User: The target is a protein adenylyltransferase, or possibly one domain of it, from unclassified Candidatus Micrarchaeota: MDRLASKLAPVFRQFGVTRASIFGSWARGEQKKCSDVDLLAEIPGSLLDVARLELAAEKRLRKSVDVLTYGGIDPLLKNRILGEEVRII

The starting design is a 92-residue minibinder: SSRSERRELVSRFIAFMESKFDIRSLPNKKARKAFRLFLVELVDALESGDEIDPEDILRELKRIFDGFSRDSEHSEAIFAELYESLAKIVRQ

Here is the predicted structure of the unmutated complex.
Amino acid sequence: MDRLASKLAPVFRQFGVTRASIFGSWARGEQKKCSDVDLLAEIPGSLLDVARLELAAEKRLRKSVDVLTYGGIDPLLKNRILGEEVRII
Amino acid sequence: SSRSERRELVSRFIAFMESKFDIRSLPNKKARKAFRLFLVELVDALESGDEIDPEDILRELKRIFDGFSRDSEHSEAIFAELYESLAKIVRQ
């Protein structure tokens, strides 16, 4: 967890990320080496900025990353995702 | 076309996508990632002034949607609007 946060810090600064959490297998400690990193982020800008954040995070971590915004959480999954999230900034 | 004109076209496409396109309508993570990569590569090419074959771009968008299940009329309507909007941009 702390290693993910420190590696992503430069990326978060680059994209103006004000809040970020991990959810999914990495938040539960159930991850495998090849598991996607599920990242929640609060980011200014457009869909393009979210897409660029995701690609930059993947390059930095050398892992597959799936970025979701807090406003983009599927309402049906919201309680589960927010209940398991682990803040990293 | 000039850098200013390309930037205007990109801005209009992004605004259209944000107003009409819900990322949750794509069926899974793989679809979202394919679309995000497509978007970034398209915008990068347009902003750099690279020559772009419009039909290659439209074919790739169609491939992304065809490769991921179209399990509602809503998804098909969104695809049709995205395709038409992008076609107007890339065929200029």

Where do they meet?

Model: Mainly along the binder's second helix. It faces a target helix bearing nonpolar Leu47, Leu48, Ala51 and Leu55 and charged Arg52, Glu54 and Glu58, and reaches the target's strand residues Asp38, Val65, Asp66 and Val67. All structures and outcomes here are computed predictions, not measurements.

User: The first variant makes the binder replacements L37R and K62E. Leu37 rests against target Leu55, while Lys62 has no consistent contact. What happens?

Model: The modelled interaction gets stronger, and both replacements carry forward. Neither new residue holds a lasting contact here, but binder Lys29 gains a salt bridge to target Asp36, and binder Phe35 meets target Leu47. The benefit may be indirect.

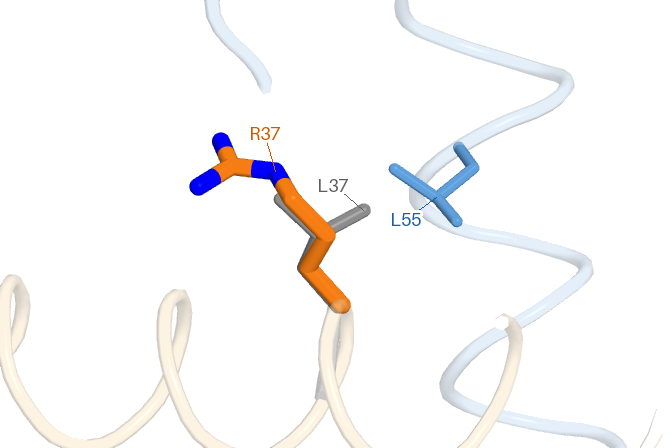
L37R beside target Leu55, with the old side chain gray, the new one orange and target residues blue. Only one of the repeated predictions is pictured each time, with dashes for its possible hydrogen bonds; the text follows the consensus of the predictions, so the two can differ.

User: What about E18S with R32M? Glu18 lies against target Ser46 and Leu47, hydrogen-bonding to the latter's backbone, and Arg32 pairs with target Asp66.

Model: This scores far below the best design so far. Ser18 only grazes target Leu47, and Met32 has no stable partner. Serine is probably too short to replace glutamate, and methionine cannot form a salt bridge.

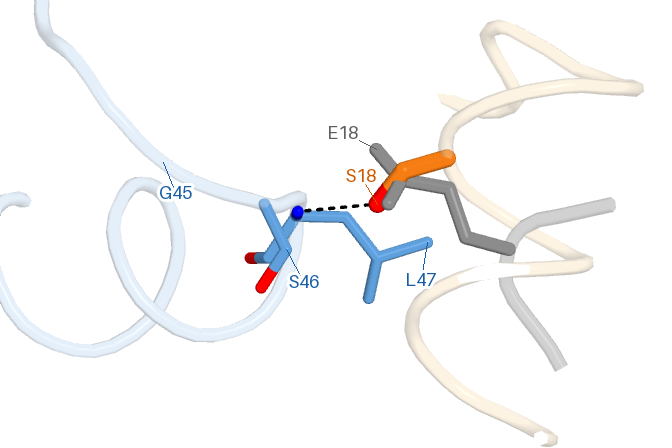
E18S with target Gly45, Ser46 and Leu47.

User: And R36P with L39I? Arg36 lies along target Ala51, forms a salt bridge with Glu54 and hydrogen-bonds to the Val67 backbone. Leu39 touches target Leu47 and Leu48.

Model: The variant is predicted to bind much more weakly. Pro36 contacts only target Leu47, and Ile39 only Leu48. Proline gives up arginine's polar bonds and may also distort the helix.

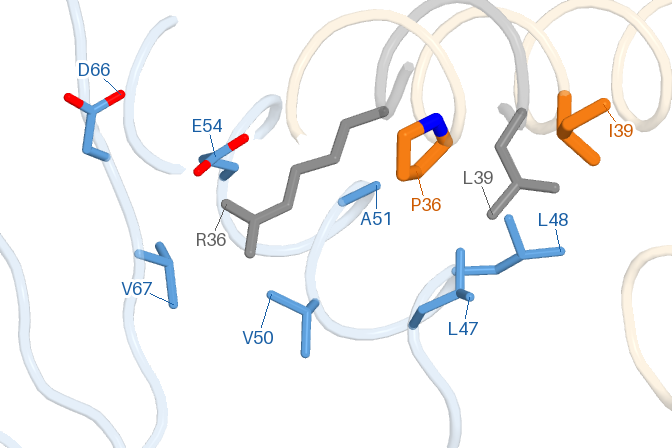
R36P and L39I with target Leu47, Leu48, Glu54 and Val67.

User: Suppose that arginine changes through R36Q, alongside V40L. Val40 sits against target Ala51, Arg52 and Leu55.

Model: The modelled interaction gets much weaker. Gln36 keeps only target Ala51, while Leu40 loses it but retains Arg52 and Leu55. Glutamine lacks the charge to pair with target Glu54, and leucine may fit less snugly than valine.

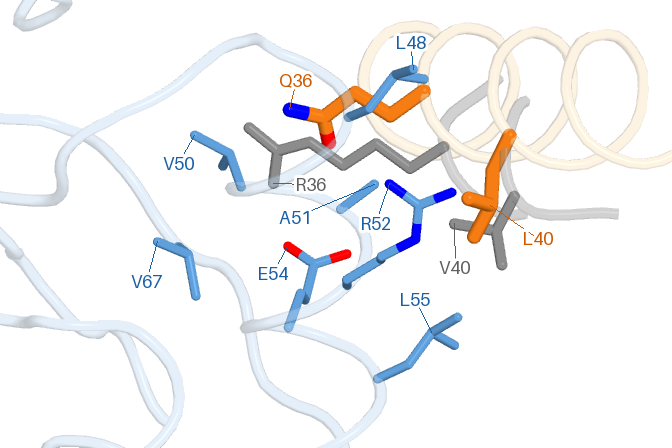
R36Q and V40L with target Ala51, Arg52, Glu54 and Leu55.

User: How does V40E fare with K33H? Val40 has those same neighbors, and Lys33 bridges to target Glu54 and Glu58 while hydrogen-bonding to the Val65 backbone.

Model: It scores far below the best design so far. The binder's placement is too uncertain to read contacts from. Plausibly, histidine lacks lysine's reach and charge, while glutamate is costly to bury beside target Ala51 and Leu55.

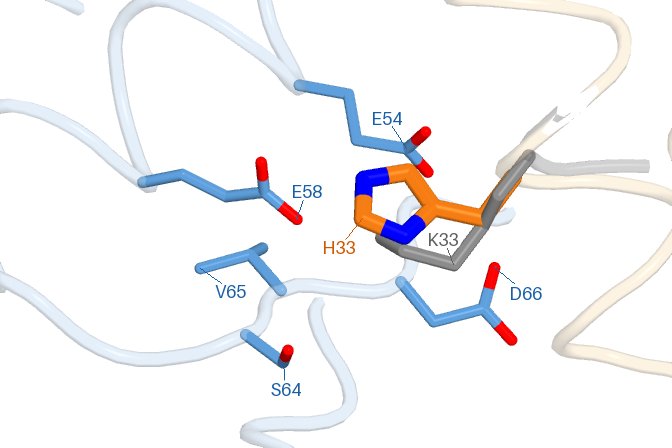
K33H with target Glu54, Glu58 and Val65.

User: Now take I14V and R36K. Ile14 touches target Leu48, and Arg36 engages target Ala51, Glu54 and the Val67 backbone.

Model: This variant is predicted to bind more tightly and becomes the best design so far. Val14 just brushes target Leu48. Lys36 preserves arginine's contacts and adds target Asp66, which binder Arg32 releases. Binder Glu18 gains hydrogen bonds to target Ser46 and the Leu48 backbone. Lysine seems well placed between the acids, though either replacement could be responsible.

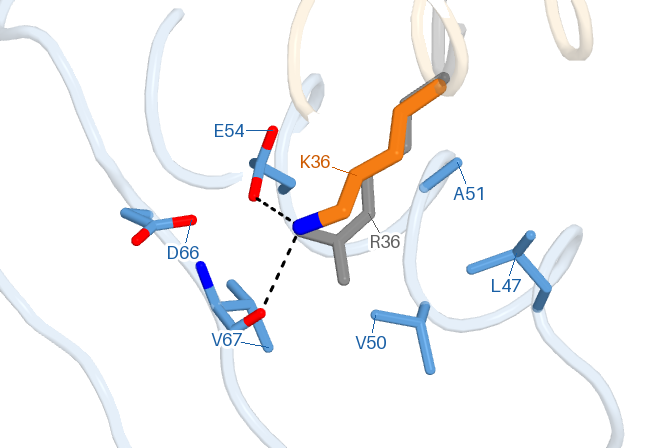
R36K with target Ala51, Glu54, Asp66 and Val67.

User: What do F16E and P27K do? Neither Phe16, in the first helix, nor Pro27, in the following loop, has a regular target partner.

Model: The modelled interaction gets much weaker. The new residues also stay clear, yet binder Glu18 loses its newly gained hydrogen bonds and Phe35 leaves target Leu47. Direct contacts don't explain this; the old residues may support the binder's shape.

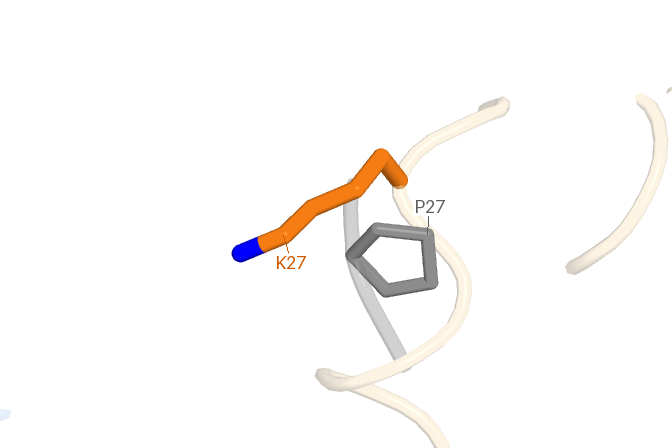
P27K, with no target residue near enough to draw.

User: Consider R37I and L39V. In the best design so far, Arg37 now pairs with target Glu58, and Leu39 touches target Leu47 and Leu48.

Model: Together they score far below that design. Ile37 meets target Leu55 instead, and Val39 hardly reaches Leu48. Trading away a salt bridge and shortening a packing side chain could both contribute.

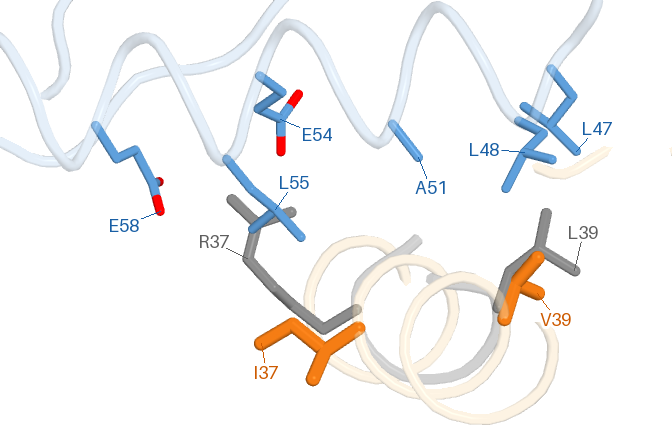
R37I and L39V with target Leu47, Leu48, Leu55 and Glu58.

User: And K33M with R37Y? Lys33 engages target Glu54, Glu58 and Val65, and Arg37 shares Glu58.

Model: Binding is predicted to be much weaker. Met33 only skims lysine's partners, while Tyr37 lies against target Leu55 and hydrogen-bonds to Glu58. Those contacts apparently cannot make up for removing positive charge from beside the glutamates.

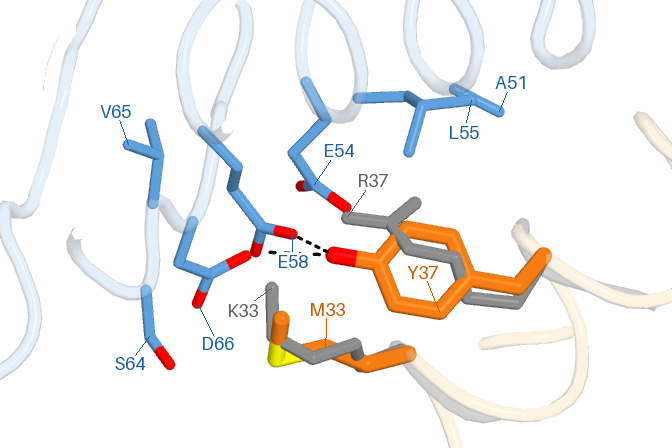
K33M and R37Y with target Glu54, Leu55, Glu58 and Val65.

User: What about V43H and D44E? Val43 touches target Leu48, and Asp44 forms a salt bridge with target Arg52.

Model: The variant scores below the best design so far. His43 keeps target Leu48 and hydrogen-bonds to Arg52, but Glu44 finds no lasting partner. The charge at 44 is unchanged, so side-chain length or interference from histidine may matter.

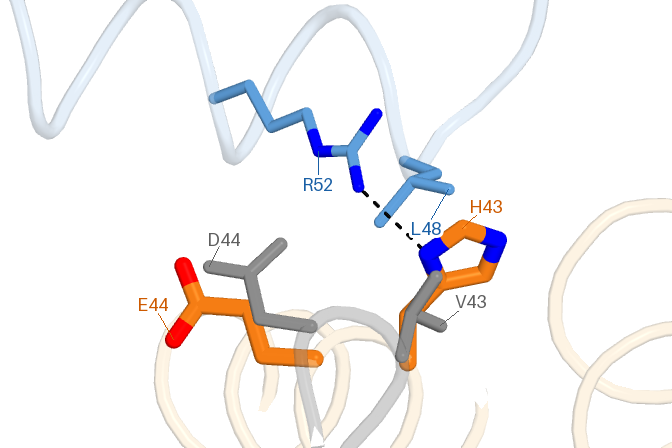
V43H and D44E with target Leu48 and Arg52.

User: How about K29H with E47K? Lys29 bridges to target Asp36 and Asp38 and touches Asp66. Binder Glu47 pairs with target Arg52.

Model: The modelled interaction gets far weaker. His29 hydrogen-bonds to target Asp36 and Asp66, but the salt bridges vanish. Binder Lys47 puts positive charge beside target Arg52, probably turning attraction into repulsion.

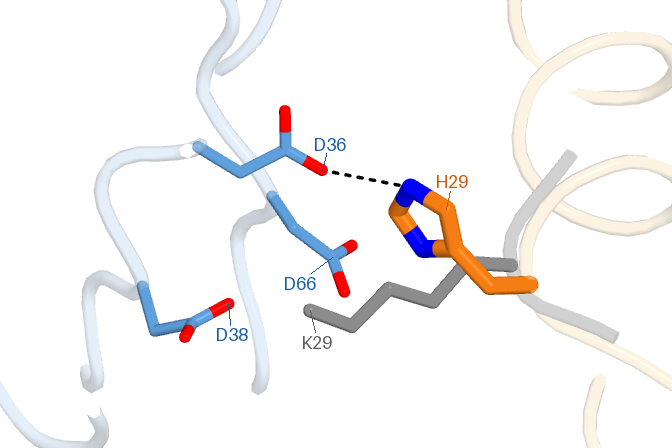
K29H with target Asp36, Asp38 and Asp66.

User: What follows from F35I and L39A? Phe35 and Leu39 both touch target Leu47, and Leu39 also reaches Leu48.

Model: The design is predicted to bind far more weakly. Ile35 loses contact, Ala39 scarcely meets target Leu48, and binder Ile23 slips off target Leu47. Smaller side chains likely leave that leucine poorly covered.

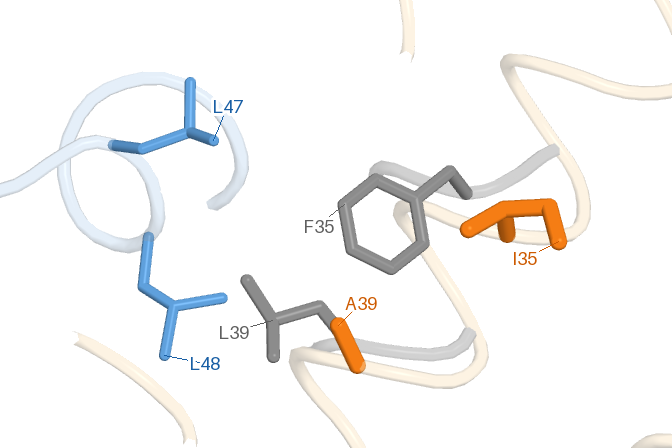
L39A and F35I with target Leu47 and Leu48.

User: Take K36M with R37L. Lys36 engages target Ala51, Glu54, Asp66 and Val67, and Arg37 pairs with target Glu58.

Model: This scores below the best design so far. Met36 settles against target Leu47, Val50 and Ala51, and Leu37 against Leu55. Binder Arg32 takes over lysine's polar partners, which may cushion the loss of charge.

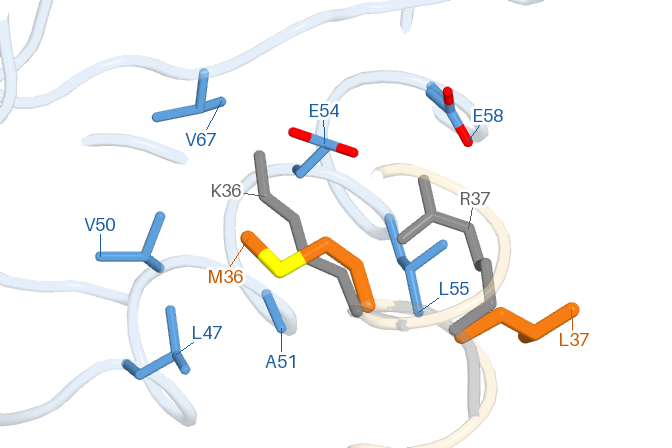
K36M and R37L with target Leu47, Val50, Ala51 and Leu55.

User: And V14E with K36E? Val14 lightly touches target Leu48, while Lys36 bridges target Glu54 and Asp66.

Model: The modelled interaction weakens sharply. Glu14 lies against nonpolar target Leu48, and Glu36 sits near target Glu54, where like charges probably repel. Binder Glu18 also loses its hydrogen bonds to the target.

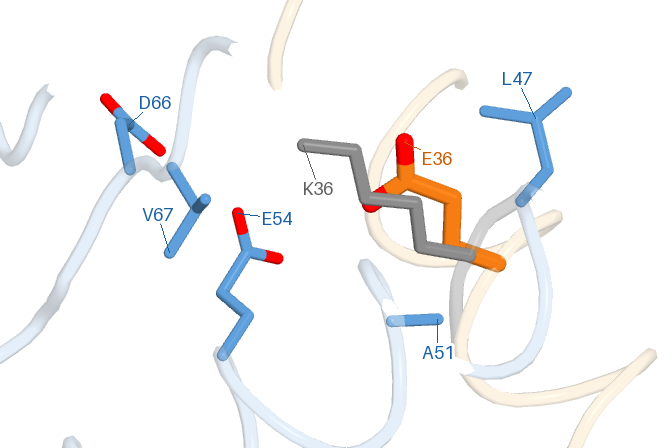
K36E with target Glu54, Asp66 and Val67.

User: What about M17V and L42V? In the best design so far, neither Met17 nor Leu42 consistently touches the target.

Model: This variant scores above it, and both replacements are kept. Neither valine makes a lasting target contact, while binder Leu39 leaves target Leu48 and binder Arg24 releases the target's Gly71 backbone. The contacts don't explain the gain; packing within the binder might.

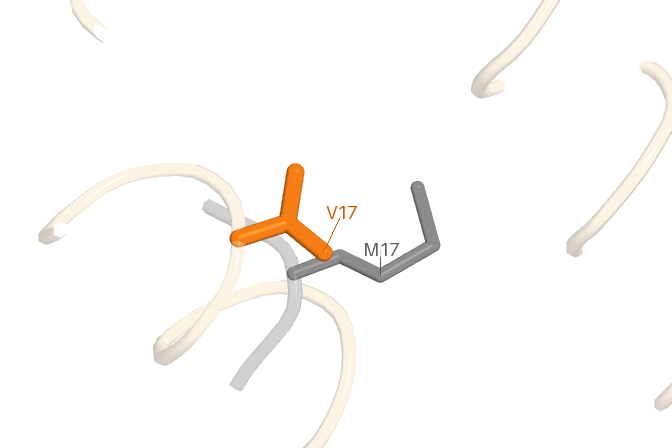
M17V, with no target residue close enough to show.

User: How do K36Y and R37A fare? Lys36 still bridges target Glu54 and Asp66, and Arg37 pairs with target Glu58.

Model: The variant is predicted to bind much more weakly. Tyr36 rests against target Leu47 and Ala51, and Ala37 just grazes Leu55. Binder Arg32 picks up the acids Lys36 held, but binder Ile23 and Phe35 lose target Leu47. Lost charge and a bulky ring may both be responsible.

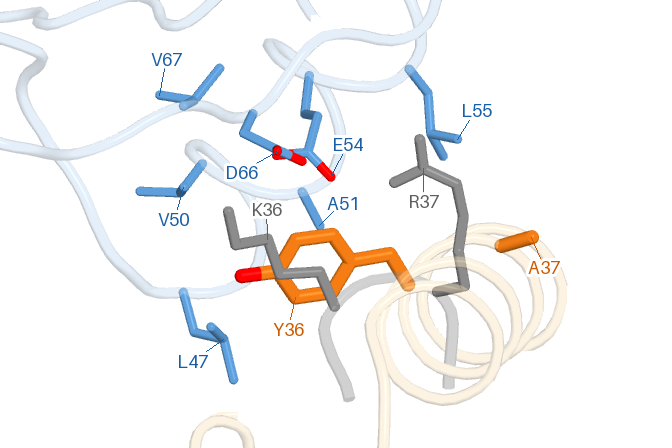
K36Y and R37A with target Leu47, Ala51, Glu54 and Leu55.

User: Which design is best overall?

Model: The one carrying I14V, M17V, R36K, L37R, L42V and K62E. It scores far above the start, with a confidently predicted interface: SSRSERRELVSRFVAFVESKFDIRSLPNKKARKAFKRFLVEVVDALESGDEIDPEDILRELERIFDGFSRDSEHSEAIFAELYESLAKIVRQ

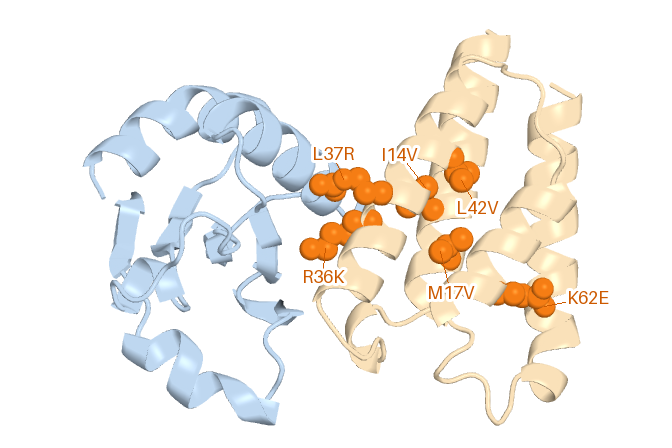
The final complex, with the target pale blue, the binder pale orange and side chains that differ from the start as orange spheres.

User: So what does this target want from a binder?

Model: The predictions favor a helix that matches charges around a nonpolar patch, though paired replacements leave each position's share uncertain.

Long, positive side chains suit the target's acids: binder Lys29 for Asp36 and Asp38, Lys33 for Glu54 and Glu58, Lys36 for Glu54 and Asp66, and Arg37 for Glu58. Lys33 and Lys36 also hydrogen-bond to the target backbone at Val65 and Val67. Target Arg52 calls for acids, supplied by binder Asp44 and Glu47.

Nonpolar side chains cover the patch: binder Ile23, Phe35 and Leu39 on target Leu47, Val14 and Val43 on target Leu48, and compact Val40 against target Ala51 and Leu55. At the edge, binder Glu18 hydrogen-bonds to target Ser46 and the Leu48 backbone.

The predictions argue against removing those positive charges, placing like charges together, putting proline at binder position 36 or an acid at 40, and shrinking 18, 35 or 39. Even residues away from the target, such as binder Phe16 and Pro27, call for care, since they may hold the interface in shape.